# Editing a minibinder against a bacterial peroxiredoxin

A tryptophan on a surface loop is the most distinctive residue of this site, which lies on a thioredoxin-dependent peroxiredoxin from a Gemmatimonadota bacterium. The binder is a helical protein of 91 residues. All structures and binding outcomes described here are computer predictions, not measurements.

Target sequence: MTKLVVGSEAPDFQTFSHEGRELNLAELRINGPVVLFFYPRDFTSGCTAQACSFRDNHDDFSGLGATIIGVSADSIESHKKFASKYNLPFHLVSDRKRLLHEKYQVGKTWGILPERITFIIDRDGTIKNIFDSAVYVNKHSANALEKIHQLTPDAY

Starting binder: RSIFQDVMEKEIRKHFPNNPELKKFFLREMEKHADKANELYQKAVKDPDNSDYIEEFYKYVKDIMLTEGEKEGVEDVEEFIDIMEFQLLNV

Predicted starting complex, target first:
Amino acid sequence: MTKLVVGSEAPDFQTFSHEGRELNLAELRINGPVVLFFYPRDFTSGCTAQACSFRDNHDDFSGLGATIIGVSADSIESHKKFASKYNLPFHLVSDRKRLLHEKYQVGKTWGILPERITFIIDRDGTIKNIFDSAVYVNKHSANALEKIHQLTPDAY
Amino acid sequence: RSIFQDVMEKEIRKHFPNNPELKKFFLREMEKHADKANELYQKAVKDPDNSDYIEEFYKYVKDIMLTEGEKEGVEDVEEFIDIMEFQLLNV
């Protein structure tokens, strides 16, 4: 299978958020860029910091027309609790069978723990950015916001 | 030639692509301890929500690598162990 890189066509998906909203990539990307971030597990300190950083920048993302989707293998019920506790305004997807992880070639660090990777998908359906960092959890949102500014016509 | 050793090699290459001595050192030392290292690794893989299994695997690798790395003067051993700690214990 071809390795996903910047410039690749983003794998299509249809899924549901933790609140039951249908998420169809083809429809979402028509309205603006899609930030698809994969994180290891709800409620860990690193994942909480990452999610809160996306939350704290949510108005900026929304102002640029971007949709934010977080993906982990946690249950829908875990996602509901995680989003409620930390007031997360964006979508969380429960990928228990790792089908979306597989489509985006998101593996496991040490074969044990899910990787932390953020994809920026532009309106044309191509991947414009891949940020792969287990350590710099806050840079996932900062890097995504910077990239989306570069993609926005008004930012030129 | 366990799955653990293949994963270890991949992680070392990812973080230290310009230090082949670190890779050789890790693979050699883990071969000497292959039965126990693989046992602990497989327990962590089978139940990744059990932080005790992950911690046990990590500490086993850490103790061997820091001890033997000091004896041989292999560079980047401590840095790799710190990365390993963060990735496995501080998610």
């Amino acid at each position: 299978m071809t390795k996903l890189v910047v410039g690749s066509e983003a794998p299509d998906f249809q899924t549901f958020s933790h609140e039951g909203r249908e998420l169809n990539l083809a429809e979402l990307r028509i309205n603006g860029p899609v930030v698809l971030f994969f994180y290891p597990r709800d409620f860990t300190s690193g994942c909480t910091a990452q999610a809160c950083s996306f939350r704290d920048n949510h108005d900026d993302f929304s102002g640029l027309g971007a949709t934010i989707i977080g993906v982990s293998a946690d249950s829908i019920e875990s996602h509901k609790k995680f989003a409620s506790k930390y007031n997360l305004p964006f979508h969380l997807v429960s990928d228990r069978k790792r089908l979306l992880h597989e489509k985006y070639q998101v593996g496991k660090t040490w074969g044990i723990l899910p990787e932390r990777i953020t994809f920026i998908i532009d309106r044309d359906g191509t991947i414009k950015n891949i940020f792969d960092s287990a350590v710099y959890v806050n840079k996932h949102s900062a890097n995504a916001l910077e990239k989306i500014h570069q993609l926005t016509p008004d930012a030129y | 030639r366990s799955i653990f050793q293949d994963v270890m090699e991949k992680e070392i290459r990812k973080h230290f692509p310009n230090n082949p001595e670190l890779k050789k050192f890790f693979l050699r030392e883990m071969e000497k301890h292959a039965d126990k290292a693989n046992e602990l690794y497989q327990k962590a893989v089978k139940d990744p929500d059990n932080s005790d299994y992950i911690e046990e695997f990590y500490k086993y690798v850490k103790d061997i690598m820091l001890t033997e790395g000091e004896k041989e003067g292999v560079e980047d051993v401590e840095e790799f162990i710190d990365i390993m700690e963060f990735q496995l214990l501080n998610v």

The tryptophan is target Trp110, and side chains from all four binder helices gather around it and nearby Ile112. The binder's tail reaches a second patch, from target Pro40 to Cys47, where a loop runs into a helix. Each mutant is made from the best design so far, the current lead, and compared with it.

## A44I

Binder Ala44, in helix 2, only grazes target Ile112. With isoleucine in its place, the mutant ranks far worse. No reliable complex is predicted, so there are no new contacts to inspect. Alanine may occupy a space too tight for a branched side chain.

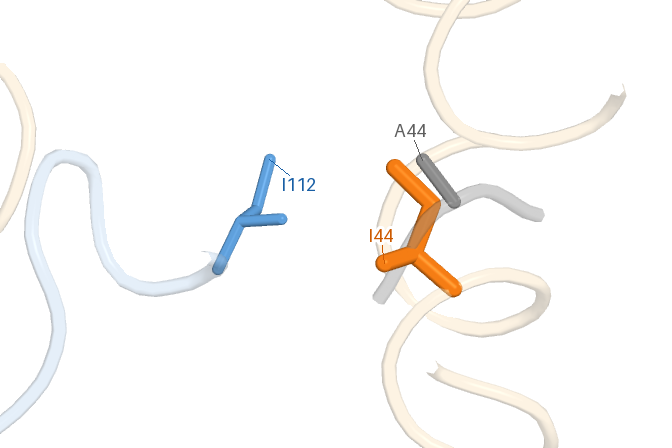
A44I beside target Ile112, with the old side chain gray, the new one orange and the target's residues blue. These views use one predicted model apiece and draw its polar contacts as dashes; the text goes by what most predictions agree on, which may be fewer bonds.

## E11F and F57A

In helix 1, binder Glu11 lies against target Trp110 and hydrogen-bonds to its backbone, while Phe57 in helix 3 contacts Trp110 and Ile112. Changing both is predicted to impair binding severely, and the model finds no convincing placement for the binder. One edit removes a hydrogen-bonding group and the other a large nonpolar surface; either could be responsible.

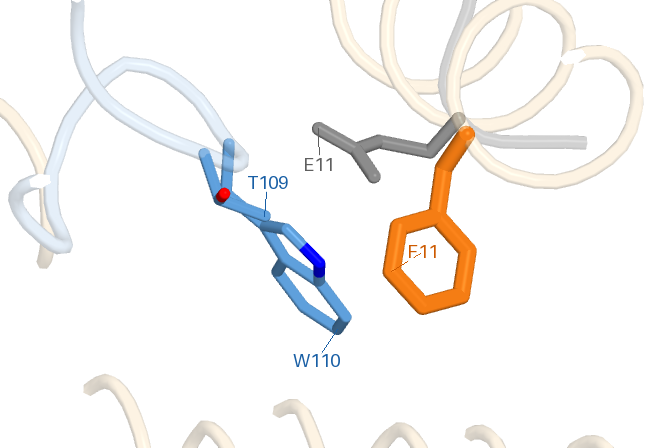
E11F with target Thr109 and Trp110.

## S51V and V91P

Binder Ser51, in helix 3, has no lasting contact with the target. The terminal Val91 rests on target Pro40 and Thr44, and its backbone hydrogen-bonds to Thr44 and Gly46. This mutant ranks better and becomes the current lead.

Pro91 keeps those contacts and adds a backbone hydrogen bond to target Cys47. Val51 brushes target Arg41, binder Phe86 gains contact with Gly46, and binder Asp49 loses its salt bridge to Arg41. Proline's ring may hold the tail in a favorable shape, although the two edits' contributions cannot be separated.

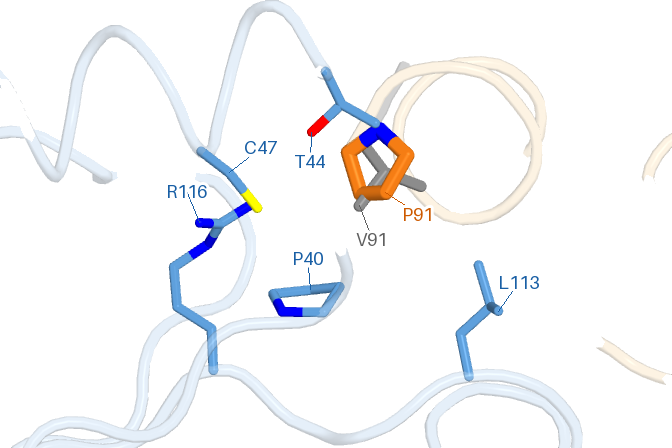
V91P with target Pro40, Thr44, Cys47, Leu113 and Arg116.

## V7L

Binder Val7 sits in helix 1 against target Trp110. Lengthening it to leucine is predicted to impair binding. Leu7 still touches the tryptophan, but binder Glu11 loses its hydrogen bond to that residue's backbone, and binder Ala44 and Pro48 leave target Ile112. The larger side chain probably nudges the target loop out of its seat.

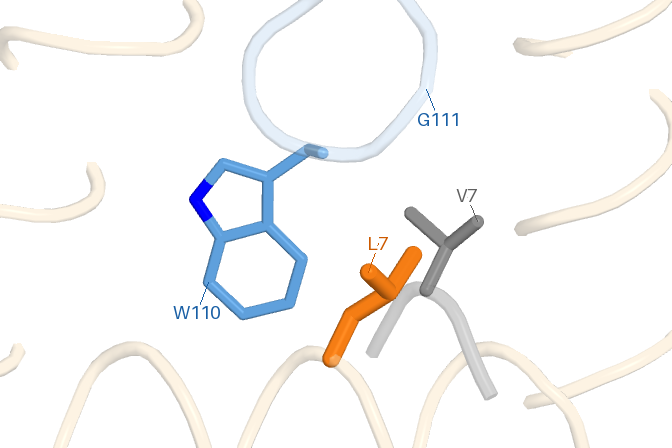
V7L with target Trp110 and Gly111.

## Q87W

From helix 4, binder Gln87 touches target Thr109 and hydrogen-bonds to Trp110. The tryptophan mutant ranks far worse. Trp87 spreads across target Pro40, Thr109, Trp110, Glu115, Arg116 and Ala134, yet the hydrogen bond is gone. Binder Pro48 also loses Ile112, and Phe57 loses Trp110. Broader contact apparently cannot repay a lost polar interaction and disturbed packing nearby.

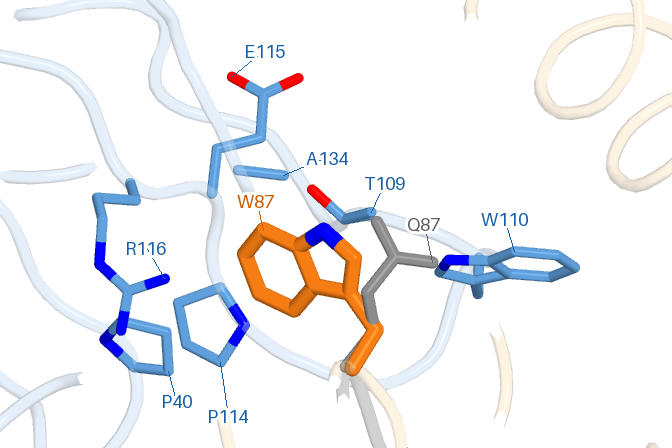
Q87W among target Pro40, Thr109, Trp110, Glu115, Arg116 and Ala134.

## N90D

Binder Asn90, in the tail, lies against target Ser45 and hydrogen-bonds to both its side chain and its backbone. Aspartate is predicted to improve binding, and the edit is carried forward. The contacts stay the same, so they do not explain the gain. Ser45 begins a helix, however, and the exposed backbone NH groups at such a position often favor a negative charge.

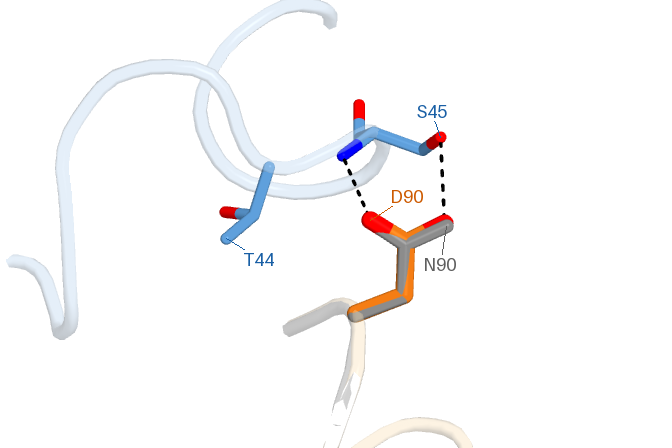
N90D with target Thr44 and Ser45.

## Y41W

In helix 2, binder Tyr41 contacts target Trp110 and Ile112 and hydrogen-bonds to the Trp110 backbone. With tryptophan here the design ranks better, making it the current lead.

Trp41 retains the hydrogen bond and the Ile112 contact but no longer packs against Trp110. Binder Phe26 now does so, and binder Lys10 forms a salt bridge with target Glu115. The indole can donate a hydrogen bond as the phenol did, and its different shape may settle the loop more comfortably.

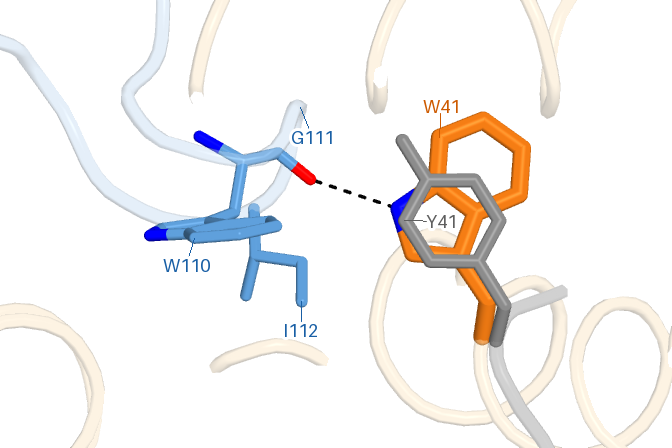
Y41W with target Trp110, Gly111 and Ile112.

## F80I

Binder Phe80, in helix 4, is another neighbor of target Trp110. Replacing it with isoleucine leaves predicted binding about the same, and the current lead stands. Ile80 makes no persistent target contact, suggesting that this part of the wall around the tryptophan contributes little.

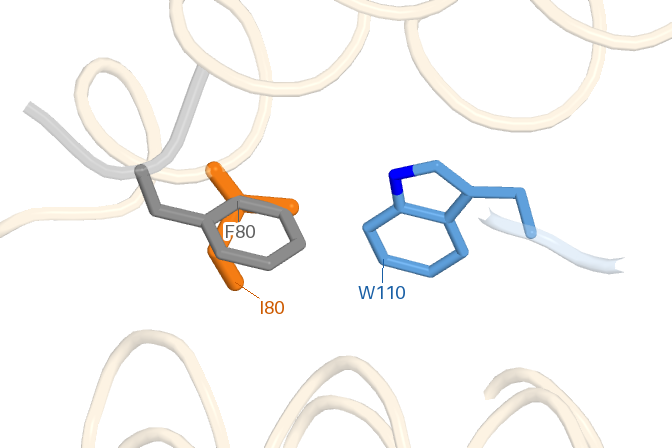
F80I with target Trp110.

## D76G

Binder Asp76 lies in a loop and has no stable contact with the target. The glycine mutant ranks about level with the current lead and is not kept. Gly76 does not engage the target either, which probably explains the indifference.

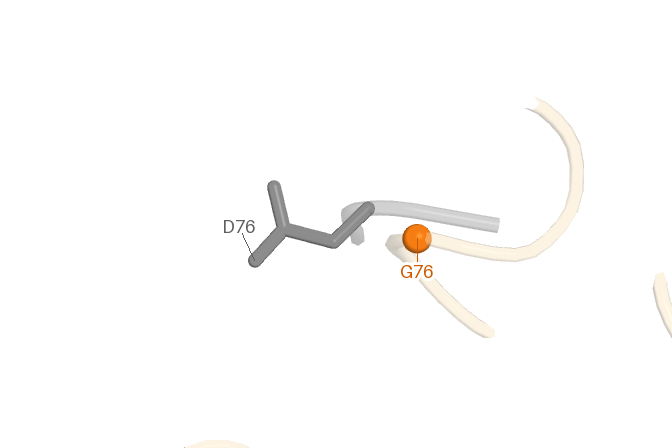
D76G, with no target residue close enough to be drawn.

## H15I and P91L

Binder His15, in helix 1, lightly touches target Ala134. Pro91 sits on target Pro40 and Thr44, with backbone hydrogen bonds to Thr44, Gly46 and Cys47. Together, these edits are predicted to impair binding greatly.

Ile15 grazes Trp110. Leu91 keeps the backbone bonds and adds one to target Arg116, but trades Pro40 for Leu113. Binder Lys14 gains a salt bridge to Glu115, while binder Pro48, Asp49 and Asp90 lose polar links to Arg41, Arg96 and the Ser45 backbone, respectively. Leucine may be too long for this spot, though H15I could share the blame.

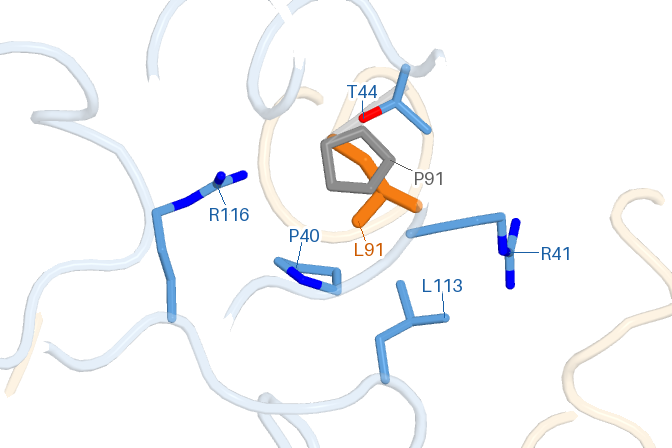
P91L with target Pro40, Arg41, Thr44, Leu113 and Arg116.

## P91Y

Here binder Pro91, which holds the tail against target Pro40, Thr44, Gly46 and Cys47, changes alone to tyrosine. The result ranks far worse. Tyr91 lies on target Pro40, Leu113 and Pro114, without the backbone hydrogen bonds. Binder Asp90 no longer packs against Ser45, Gln87 leaves Ala134, and Asp49 loses its bridge to Arg96. The aromatic ring seems too large to fit where proline did.

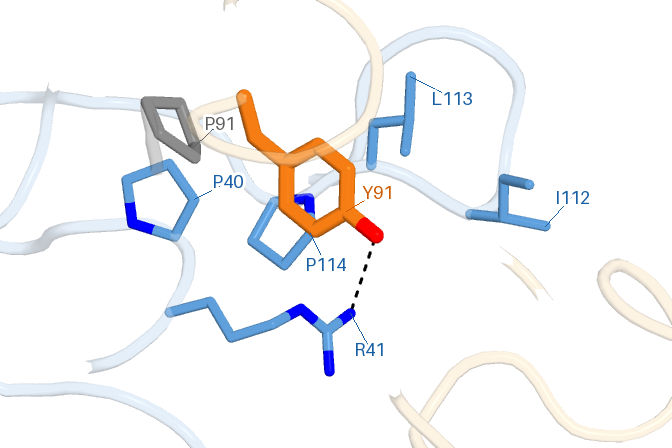
P91Y with target Pro40, Arg41, Ile112, Leu113 and Pro114, the old binder laid onto the new pose.

## F57W and F86M

In the current lead, binder Phe57 contacts target Ile112, and Phe86 in helix 4 covers target Gly46, Val135 and Val137. The double mutant ranks worse. Trp57 reaches Trp110 as well as Ile112, whereas Met86 retains only Val135. Binder Lys10 loses its bridge to Glu115, and Leu88 parts from Ile112. Reduced coverage at position 86 and crowding at position 57 are both plausible causes.

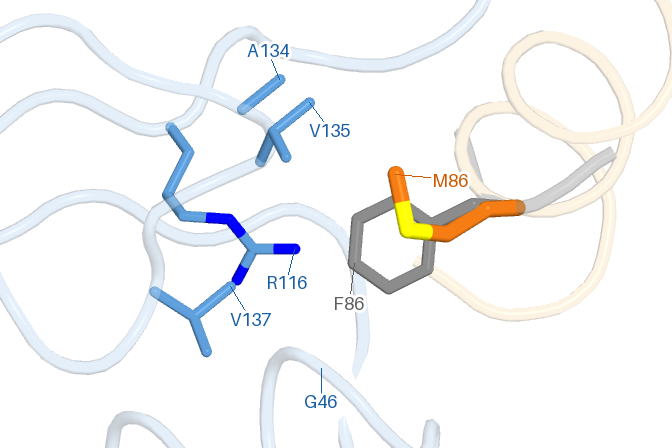
F86M with target Gly46, Arg116, Ala134, Val135 and Val137.

## M8E

Binder Met8 lines the space around target Trp110 from helix 1. Glutamate at this position is predicted to impair binding. Glu8 has no sustained target contact, and binder Glu11 loses its hold on Thr109 and Trp110, hydrogen bond included. Binder Ile3 and Phe57 pick up contact with Trp110, and Lys14 bonds to the target Asp132 backbone, but these do not compensate. A charge is probably a poor substitute for nonpolar surface beside the indole.

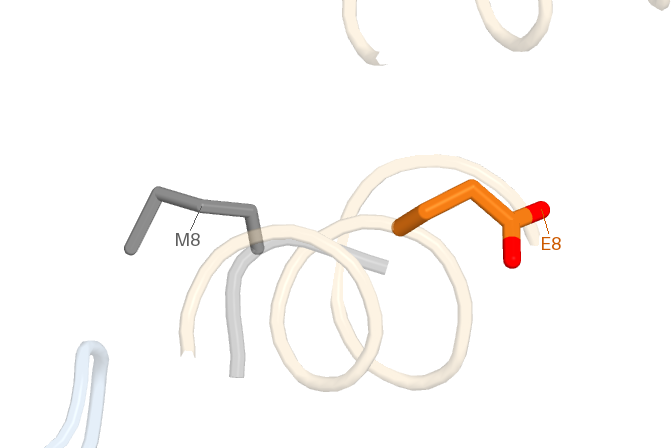
M8E, with the old binder laid onto the new pose and no target residue close enough to be drawn.

## P91E

This edit puts glutamate in place of binder Pro91, the residue seated on target Pro40 and Thr44 and bonded to Thr44, Gly46 and Cys47. Predicted binding is severely impaired. Glu91 merely skims Thr44 and Ser45. Binder Asp90 gains a backbone hydrogen bond to Ser45, but Pro48 and Asp49 lose their links to Arg41 and Arg96. Taken with the leucine and tyrosine mutants, this suggests a site that prefers a compact, nonpolar residue.

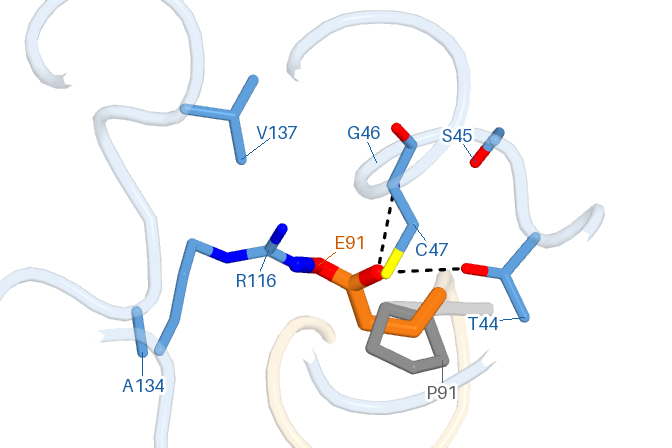
P91E with target Thr44, Ser45, Gly46, Cys47 and Arg116.

## W41V and I83G

Binder Trp41 hydrogen-bonds to the target Trp110 backbone and leans on Ile112, while Ile83 in helix 4 has no regular target contact. Shrinking both gives a mutant that ranks far worse, with no dependable binding pose. Valine's side chain cannot supply the hydrogen bond, and glycine may destabilize the helix, so the cause remains ambiguous.

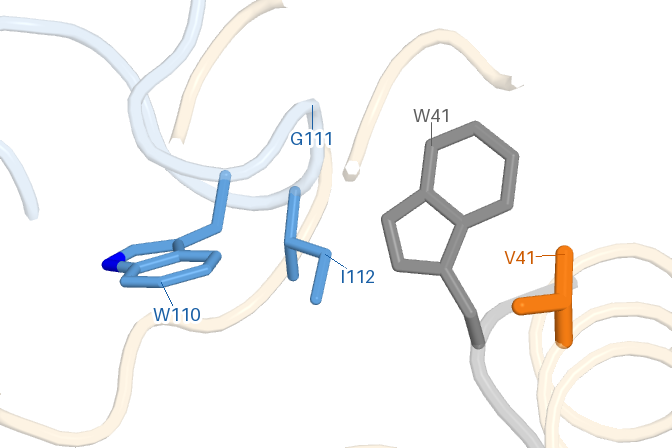
W41V with target Trp110, Gly111 and Ile112, the mutant laid onto the earlier design's pose.

## E11D and L88N

Binder Glu11 touches target Thr109 and Trp110 and bonds to the latter's backbone. Leu88, in helix 4, contacts Trp110 and Ile112. The pair of edits is predicted to impair binding sharply.

The binder shifts on the target. Asp11 keeps glutamate's contacts but sits near the like charge of target Glu115, and Asn88 exchanges its nonpolar contacts for a backbone hydrogen bond to Ser45. Binder Lys14 replaces Lys10 as the partner of Glu115, and other contacts rearrange. Charge repulsion and lost hydrophobic packing may both contribute.

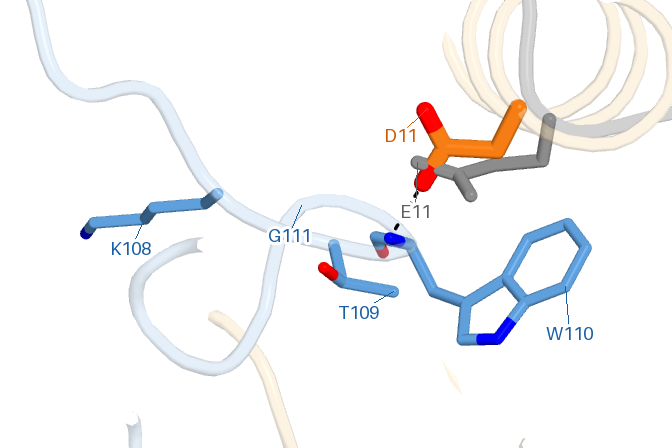
E11D with target Lys108, Thr109, Trp110 and Gly111.

## The resulting design

The best design carries Y41W, S51V, N90D and V91P. It ranks far better than the starting binder, and its interface is predicted with confidence.

Final binder: RSIFQDVMEKEIRKHFPNNPELKKFFLREMEKHADKANELWQKAVKDPDNVDYIEEFYKYVKDIMLTEGEKEGVEDVEEFIDIMEFQLLDP

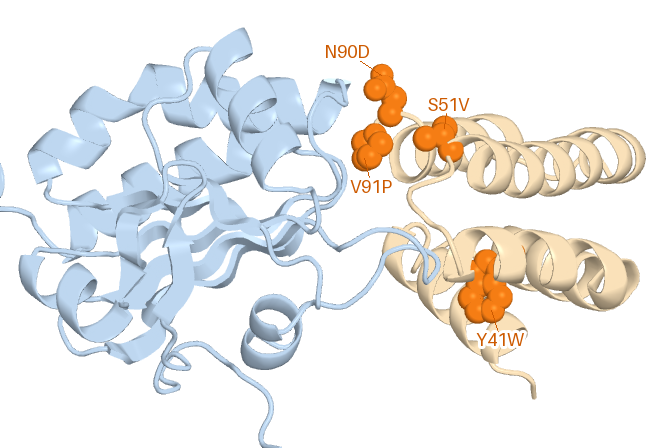
The whole final complex, with the target pale blue, the binder pale orange and the side chains that differ from the start as orange spheres.

## What this target wants from a binder

The predictions favor a close-fitting, largely nonpolar cradle for target Trp110 and Ile112. Binder positions 7 and 44 do better with valine and alanine than with larger residues, and position 8 with methionine than with glutamate. Phe57 and Leu88 line the cradle, and Phe86 covers target Val135 and Val137, though these were changed only in double mutants. Phe80 appears replaceable.

Hydrogen bonds to target Trp110 come from binder Glu11, Gln87 and position 41, where tryptophan outranks tyrosine. Salt bridges from binder Lys10, Lys14 and Asp49 to target Glu115, Asp132 and Arg96 accompany them.

At the tail, the predictions favor aspartate at position 90, facing target Ser45, and a compact residue such as proline at 91, its backbone bonded to target Thr44, Gly46 and Cys47. They disfavor bulk or a charged side chain at 91, charge at 8, and larger residues that add contacts at the expense of existing hydrogen bonds.